Side chains at the interface of an antibody and an IraD/Gp25-like protein

The target was an IraD/Gp25-like domain-containing protein. Its binding site combined a methionine-rich helix, the loop leading into it, and a neighbouring strand.

The target sequence was: MAALPTDHLIDIDRETGEYIQGWPRIKQSIFVILTTRLKSRLMRLWWGSQFIDMQDKPMNEETIMSGMMAAISAINTYEPEFKVTRVSIDSADASGDITITVEGVDLIDNAARRVKTVI

The starting binder was an antibody Fv with these heavy and light variable domains: VH: EVQLVQSGAEVKKPGASVKVSCKASGYTSDLVVTHWVRQAPGQGLEWIGGIMPRFQITFYRRKFQGRVTMTADTSTSTVYMELSSLRSEDTAVYYCARNGEGRFIIAYWGQGTLVTVSS VL: DVQVTQSPSSLSASVGDRVTITCRSSESVKRGSRSHGLSWYLHKPGKAPQLLIYEVSTRASGVPDRFSGSGSGTDFTLTISSLQPEDFATYYCQQSSLLSRTFGQGTKVEIK

Computed backbone of the complex, before any changes:
């Protein structure tokens, strides 16, 4: 069998339906992981805090940091062509909107990359 | 108990950058957020932002977004704050301040670092 | 951003006086999904700030009983029941809102 991986991973662009690989694919993968794993986790905390005593499970610095750590771990686990080096949280306001910049190394090109997204 | 030791006073010209260090000793955890807070002469305390060293997760007050960069070296238990494009109004004592009880309450403070920006 | 306003800006008092400092936030500390994140700090020139009260009313370790905090919603109070010589300092309230921190302008307590 051919050795893993002589080819770069291939996905379908969510907007155009075209095949993508390399940085365009990695960028989309990071966005999907952030929106499916971090956003869903924060939404459960927001919903819980509306209907449950907030002193038991508050939306605070600790709970946001726990979610960020899980998201970074997920990127490093489920996106093999990227290594996260830092994450900055550009805003986190009362509405729950979070603007995130992910920085890291594109392991295909060994290039420093950054992605900014709102979740 | 945690002790925070900061780098020495700096004199800078407008337009330059300054990088202040903050080394933690005694109790060390790279999962605990370190904040930066400054006090200009005759002014109150002003929060700049924070960093969680383990994953280099940063968050900045919008006023400083684009001019401040916080980094960490977990092998030496040291965090850094770099402020660029300095102006005379950036003259202040800069404190590092670390969370303590519950990991989201600022409890431990460094001795402060005077940064003077003058022509 | 949350804005936090302290009152008064300064006051003069004698040893033994009861001192009250108020802190008002532009947003409720306990509204909706937010937790109580209001703390009080003491700051003397040339020294690092010192935590006095956290979570509105909880005294930090080693803080004397004469310091108490109270309040809810947008209005909070630090009370010093009997002012001591070491209590002449500038006091700051500080609101935590998720990741951000906002200090009040400070209240300078001076000897009369």
């Amino acid at each position: 069998m051919a050795a893993l991986p002589t080819d770069h991973l291939i996905d379908i662009d969510r907007e155009t339906g075209e095949y993508i690989q390399g940085w365009p694919r990695i960028k989309q993968s990071i966005f999907v992981i952030l929106t499916t794993r971090l956003k869903s986790r924060l939404m459960r905390l927001w919903w819980g805090s509306q209907f449950i005593d907030m002193q038991d499970k508050p939306m605070n610095e600790e709970t946001i940091m726990s979610g960020m750590m899980a998201a970074i771990s997920a990127i490093n686990t489920y996106e093999p062509e990227f290594k996260v080096t830092r994450v900055s949280i550009d805003s986190a306001d009362a509405s729950g909107d979070i603007t995130i910049t992910v920085e890291g190394v594109d392991l295909i090109d060994n290039a420093a990359r950054r992605v900014k997204t709102v979740i | 108990e945690v002790q925070l030791v900061q780098s020495g006073a700096e004199v800078k010209k407008p337009g330059a950058s300054v990088k202040v260090s903050c080394k933690a000793s005694g109790y060390t955890s790279d999962l605990v957020v370190t904040h930066w807070v400054r006090q200009a002469p005759g002014q109150g305390l002003e929060w700049i932002g924070g960093i969680m060293p383990r994953f280099q997760i940063t968050f900045y007050r919008r006023k400083f977004q684009g001019r401040v960069t916080m980094t960490a070296d977990t092998s030496t238990s040291t965090v850094y704050m770099e402020l660029s494009s300095l102006r005379s109004e950036d003259t202040a004592v800069y404190y590092c301040a670390r969370n303590g009880e519950g990991r989201f309450i600022i409890a431990y403070w460094g001795q402060g670092t005077l940064v003077t920006v003058s022509s | 951003d949350v804005q936090v306003t302290q009152s008064p800006s300064s006051l003069s008092a004698s040893v033994g006086d009861r001192v009250t400092i108020t802190c008002r936030s532009s947003e409720s500390v306990k509204r909706g999904s937010r937790s109580h994140g209001l703390s009080w700090y003491l700051h003397k020139p040339g020294k690092a700030p010192q935590l006095l009260i956290y979570e509105v009313s909880t005294r930090a370790s080693g803080v004397p009983d004469r310091f108490s905090g109270s309040g809810s919603g947008t209005d909070f109070t630090l009370t010093i029941s009997s002012l001591q010589p070491e209590d002449f300092a500038t006091y700051y309230c500080q609101q935590s809102s998720l990741l951000s921190r906002t200090f009040g302008q400070g209240t300078k307590v001076e000897i009369k």

Residues are numbered sequentially along each chain, not by an antibody scheme. All structures and binding outcomes here were predicted by computation, and none was measured in an assay.

In the starting model, heavy CDR-H2 laid hydrophobic side chains against target Met65, Met68, Met69 and Ile72 on the helix, while its backbone hydrogen-bonded to target Val87 and Ile89 on the strand. Heavy CDR-H3 and light CDR-L3 met around target Glu61, at the start of the helix. Each mutant was made from, and compared with, the best design so far, called the working design.

The first mutant had serine in place of heavy Asn99, and it came out about level in the prediction. This CDR-H3 asparagine had hydrogen-bonded to target Glu61, whereas the shorter serine made no lasting contact. The bond apparently added little, perhaps because the glutamate also had light Arg101 as a partner. The edit was not kept.

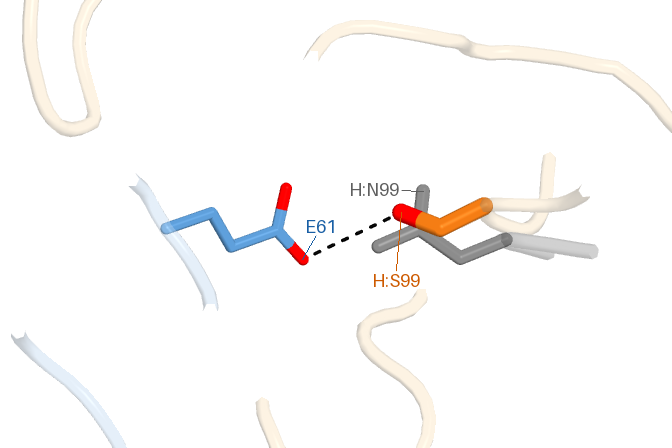
Serine (orange) in place of heavy Asn99 (gray), with target Glu61 in blue. In every panel, a dashed line is a polar contact in that particular model; the description keeps to bonds found in a majority of the models.

Isoleucine in place of light Gly32, together with valine in place of light Leu99, gave a much poorer predicted binder. The CDR-L1 glycine had only grazed target Met54, while the CDR-L3 leucine had rested against target Glu61, Ile64 and Ile89. The mutant could not be placed reliably on the target. Added bulk in one loop or lost reach in the other could have been responsible, and both edits were dropped.

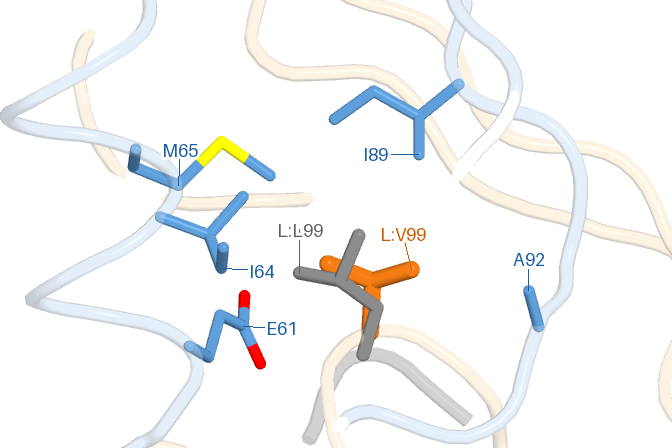
Valine in place of light Leu99, with target Glu61, Ile64, Met65, Ile89 and Ala92.

With methionine in place of heavy Phe55, the mutant scored far below the working design and was set aside. The CDR-H2 ring had covered target Met69 and Ile72, and without it no trustworthy binding geometry emerged. Methionine is also hydrophobic, so this patch of helix probably favored the broad, rigid face of the ring over a flexible chain.

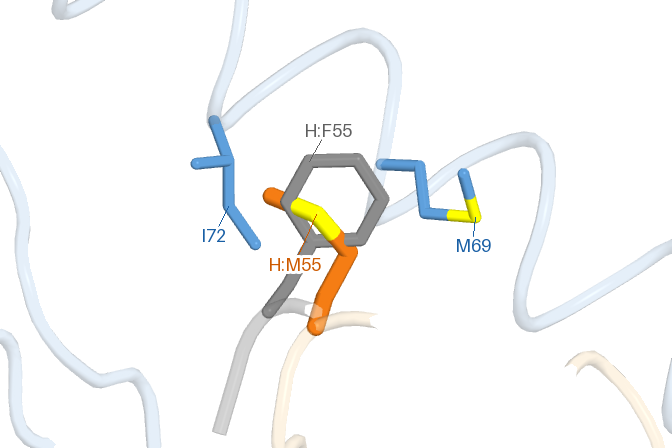
Methionine in place of heavy Phe55, with target Met69 and Ile72.

Aspartate in place of heavy Gly102 left predicted binding essentially unchanged. Neither residue held a contact with the target, which suggested that this CDR-H3 position had room for a charged side chain but no partner for it. Glycine stayed.

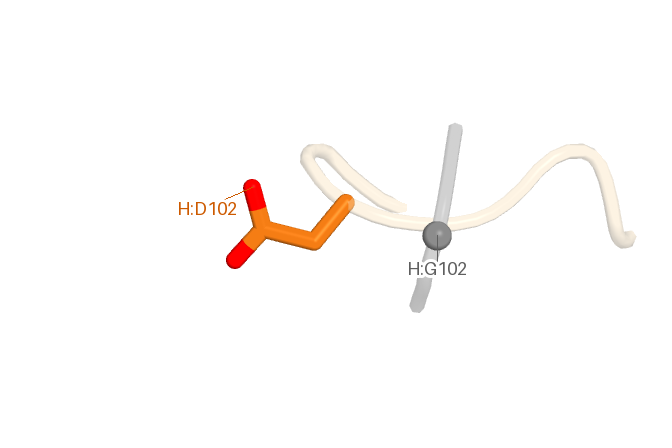
Aspartate in place of heavy Gly102, with the earlier binder laid onto the new pose and no target residue near enough to draw.

Histidine in place of light Leu99 came out far behind in the prediction and was discarded. The leucine had bridged helix and strand, touching target Glu61, Ile64 and Ile89, but the mutant's contacts were too uncertain to read. A polar ring plausibly suited the two isoleucines poorly. This edit showed that the position was sensitive on its own, though it did not settle valine's part in the earlier pair.

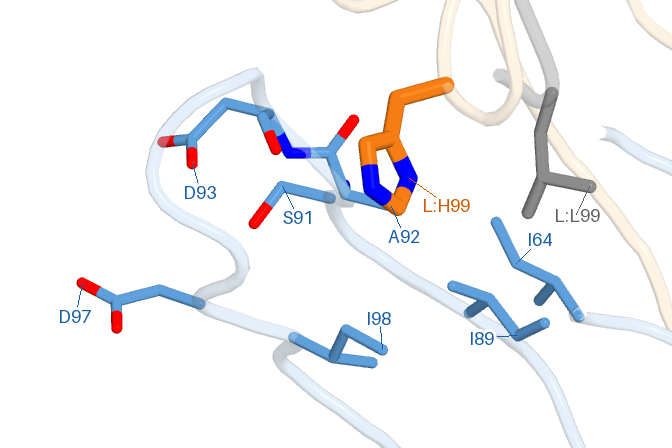
Histidine in place of light Leu99, laid onto the earlier pose, with target residues including Ile64, Ile89, Ala92 and Asp93.

The mutant with aspartate in place of heavy Gln56 was expected to be a much weaker binder. The CDR-H2 glutamine had lain along target Arg86 and bonded backbone to backbone with target Val87; the mutant had no dependable pose. An acid near an arginine might look attractive, but aspartate is shorter and generally a poor strand former, so it may have disturbed the backbone pairing. Glutamine was retained.

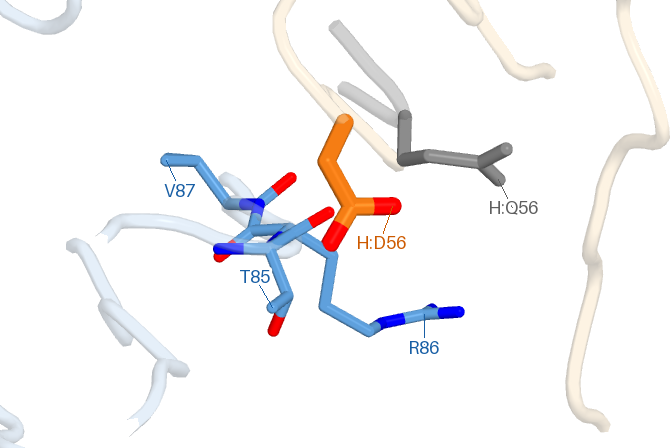
Aspartate in place of heavy Gln56, laid onto the earlier pose, with target Thr85, Arg86 and Val87.

Glutamine in place of light Ser35 and threonine in place of light Arg101 together scored far below the working design, and neither was kept. The serine had no regular partner, whereas the CDR-L3 arginine had formed a salt bridge with target Glu61. How the mutant sat on the target was unclear. Loss of the salt bridge was the likelier cause, since threonine is short and uncharged, but that edit was never tested alone.

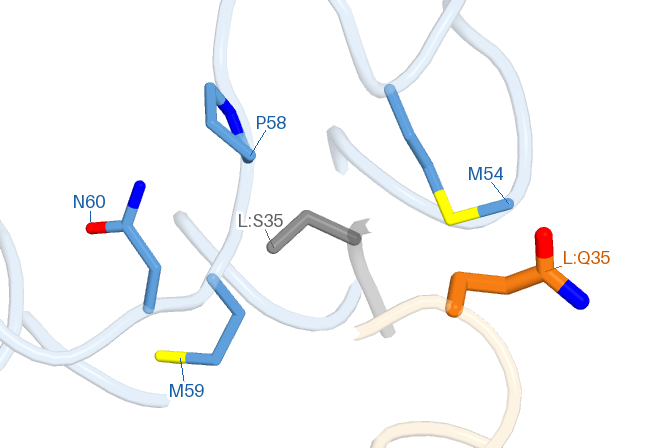
Glutamine in place of light Ser35, laid onto the earlier pose, with target Met54, Pro58, Met59 and Asn60.

Aspartate in place of light Lys30 gave a comparable predicted binder. This CDR-L1 position made no persistent target contact before or after, which probably explained why even a charge reversal mattered so little. The working design kept its lysine.

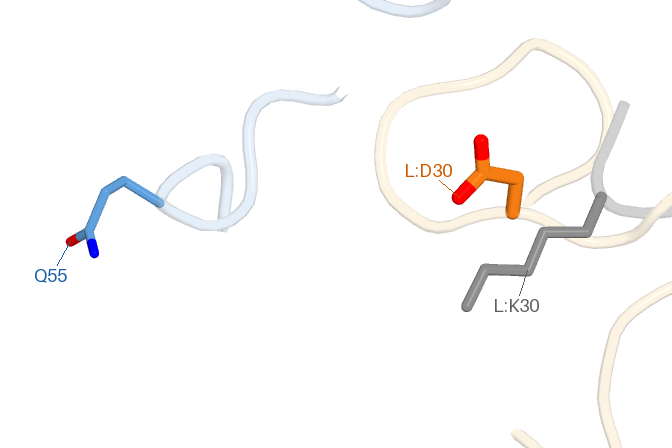
Aspartate in place of light Lys30, with target Gln55.

With aspartate in place of heavy Met52, the mutant came out far behind in the prediction and was dropped. The CDR-H2 methionine had nestled against target Met69, and its replacement left no reliable model of the complex. Burying a carboxylate against nonpolar side chains strips away its water without supplying a partner, a likely penalty on this face of the helix.

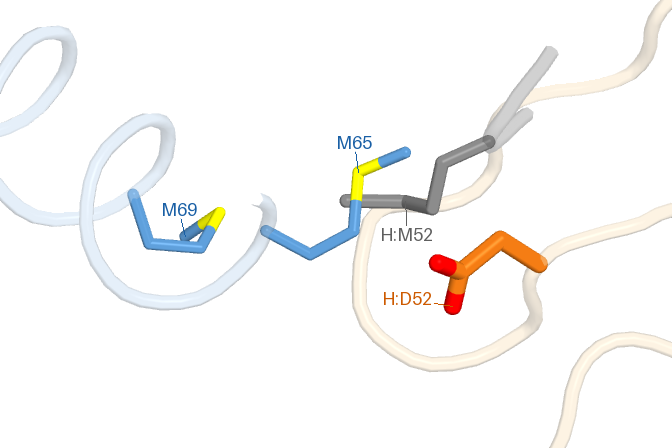
Aspartate in place of heavy Met52, with target Met65 and Met69.

Valines in place of both heavy Phe55 and heavy Phe59 made a far poorer predicted binder, so both rings stayed. The first had contacted target Met69 and Ile72, and the second target Met65. The mutant's placement was uncertain, but small, branched valines would presumably cover less of the helix. The result agreed with the earlier sensitivity of heavy Phe55, without revealing how much heavy Phe59 mattered.

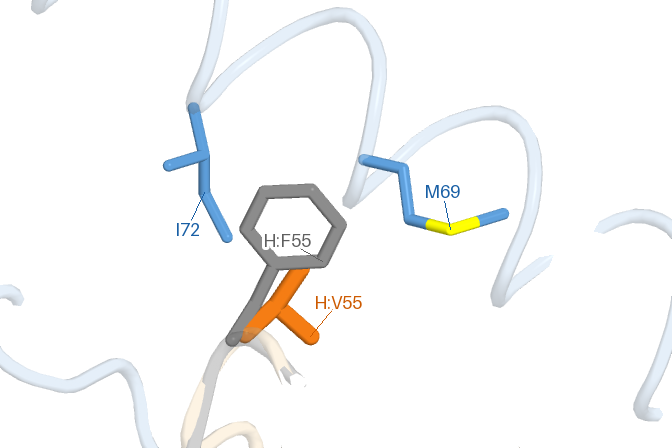
Valine in place of heavy Phe55, laid onto the earlier pose, with target Met69 and Ile72.

Glycine in place of light Ser33 scored about even with the working design. The CDR-L1 serine had no stable contact, and glycine merely brushed Pro58 in the target's loop. So faint a touch seemed to offer little, and the edit was not adopted.

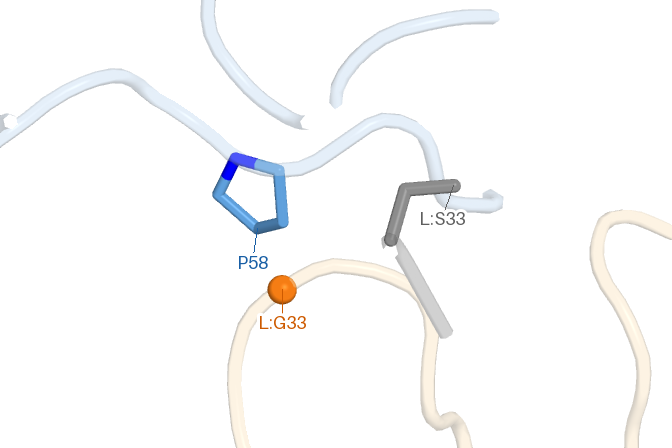
Glycine in place of light Ser33, with target Pro58 and the earlier binder laid onto the new pose.

Alanine in place of light Ser33, combined with asparagine in place of light Ser35, made no appreciable difference to the prediction. Neither serine had engaged the target. The alanine now leaned on target Gln55, the asparagine remained free, and elsewhere heavy Thr58 gained a hydrogen bond to target Ser88. Extra contacts in a model thus did not guarantee a better predicted binder, and the serines stayed.

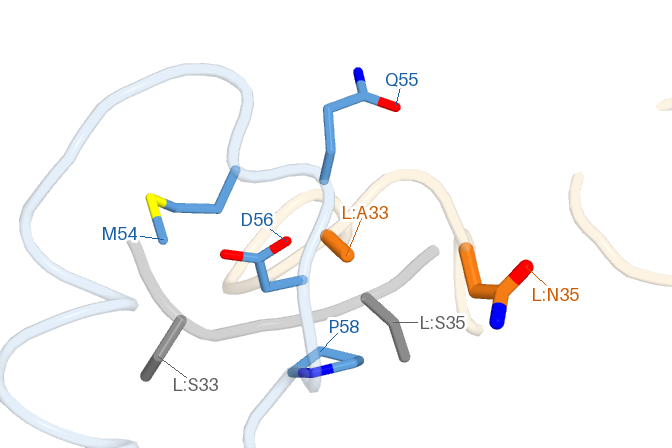
Alanine and asparagine in place of light Ser33 and Ser35, with target Met54, Gln55, Asp56 and Pro58 and the earlier binder laid onto the new pose.

Tyrosine in place of heavy Phe104, together with arginine in place of light Ser97, came out ahead in the prediction. The CDR-H3 phenylalanine had lain against target Glu61 and Glu62, and tyrosine kept the contact with Glu61. In CDR-L3, where serine had no steady partner, arginine just reached target Met59, Asn60 and Ala94. A ring hydroxyl and an added positive charge could each suit this acidic neighbourhood, but neither formed a clear new polar bond, and their effects could not be separated. Both edits entered the working design.

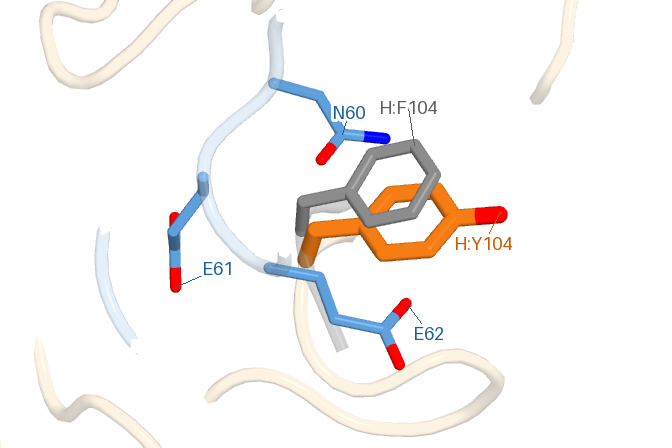
Tyrosine in place of heavy Phe104, with target Asn60, Glu61 and Glu62.

Lysine in place of heavy Leu31 gave a better predicted binder than that updated working design. The CDR-H1 leucine had only skimmed target Met69, whereas lysine settled against it. Lysine's long hydrocarbon stem may have reached the methionine while leaving its charged tip in water, something a short aspartate could hardly have done at heavy position 52. This edit was carried forward too.

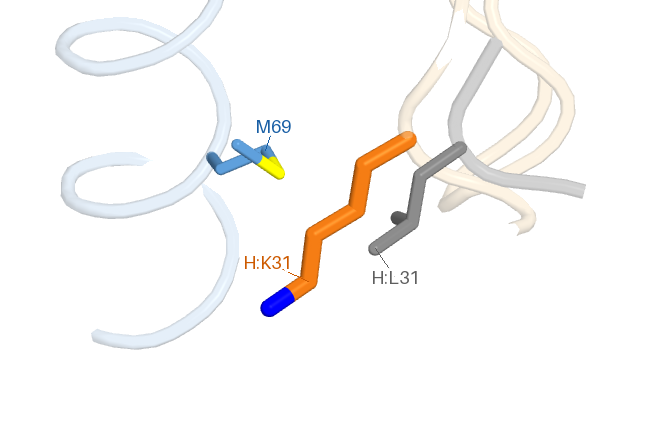
Lysine in place of heavy Leu31, with target Met69.

With methionine in place of heavy Arg54, the mutant was expected to bind about as strongly as the working design. Both side chains made only glancing contact with target Met69, so a more hydrophobic residue at this CDR-H2 position apparently gained nothing without closer packing. Arginine was retained.

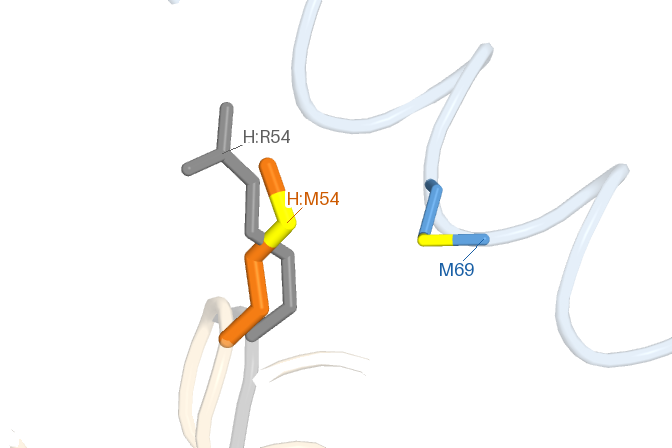
Methionine in place of heavy Arg54, with target Met69.

Proline in place of light Gly32 scored far below the working design and was not kept. In the working design, the glycine had lightly touched target Ser49 and Pro58. Proline sat against target Met59, and heavy Thr58 gained a hydrogen bond to the backbone of target Val87, so the contacts did not explain the loss. CDR-L1 may have needed glycine's small size or backbone freedom, which would also fit the earlier mutant carrying isoleucine here.

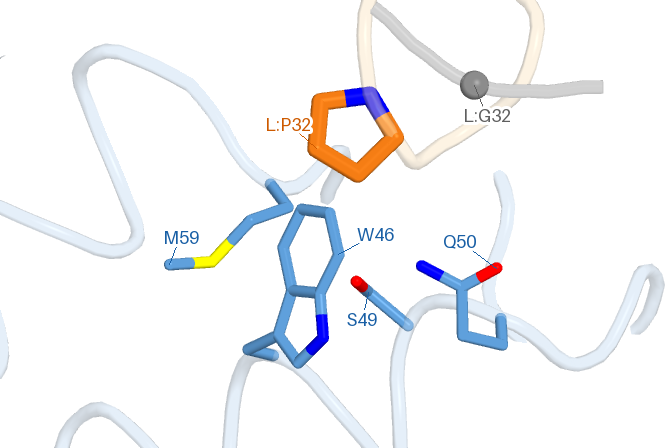
Proline in place of light Gly32, with target Trp46, Ser49, Gln50 and Met59 and the earlier binder laid onto the new pose.

The best design overall carried lysine in place of heavy Leu31, tyrosine in place of heavy Phe104 and arginine in place of light Ser97. It was a far better predicted binder than the starting design, although its interface was modelled with only moderate confidence.

Its sequences were: VH: EVQLVQSGAEVKKPGASVKVSCKASGYTSDKVVTHWVRQAPGQGLEWIGGIMPRFQITFYRRKFQGRVTMTADTSTSTVYMELSSLRSEDTAVYYCARNGEGRYIIAYWGQGTLVTVSS VL: DVQVTQSPSSLSASVGDRVTITCRSSESVKRGSRSHGLSWYLHKPGKAPQLLIYEVSTRASGVPDRFSGSGSGTDFTLTISSLQPEDFATYYCQQSRLLSRTFGQGTKVEIK

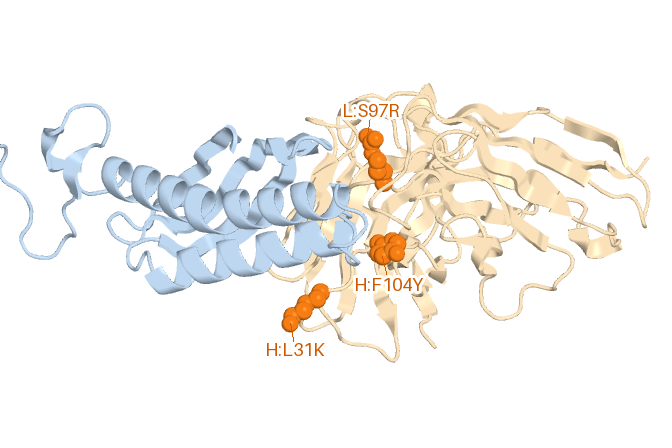
The whole final complex, with the target in pale blue, the binder in pale orange and the side chains that differ from the start as orange spheres.

Against this target, the predictions favored hydrophobic cover for the helix, with methionine at heavy 52 and an aromatic ring at heavy 55, accompanied by heavy Ile57 and Phe59, which were not tested individually. Long-stemmed lysine at heavy 31 added packing against target Met69. Along the target's strand, glutamine was preferred to aspartate at heavy 56, whose backbone joined that of heavy Thr58 in pairing with target Val87 and Ile89. Leucine at light 99 suited the space between helix and strand. Around target Glu61, the favored design kept the salt bridge from light Arg101 and combined tyrosine at heavy 104 with arginine at light 97, though the evidence for these came from paired edits.

The predictions argued against charged or polar replacements in the central hydrophobic contacts, against giving up the ring at heavy 55, and against proline, and possibly other bulky residues, at light Gly32. The hydrogen bond from heavy Asn99 appeared dispensable, and the edits tried at heavy 54 and 102 and light 30 and 33 were tolerated but brought no predicted gain.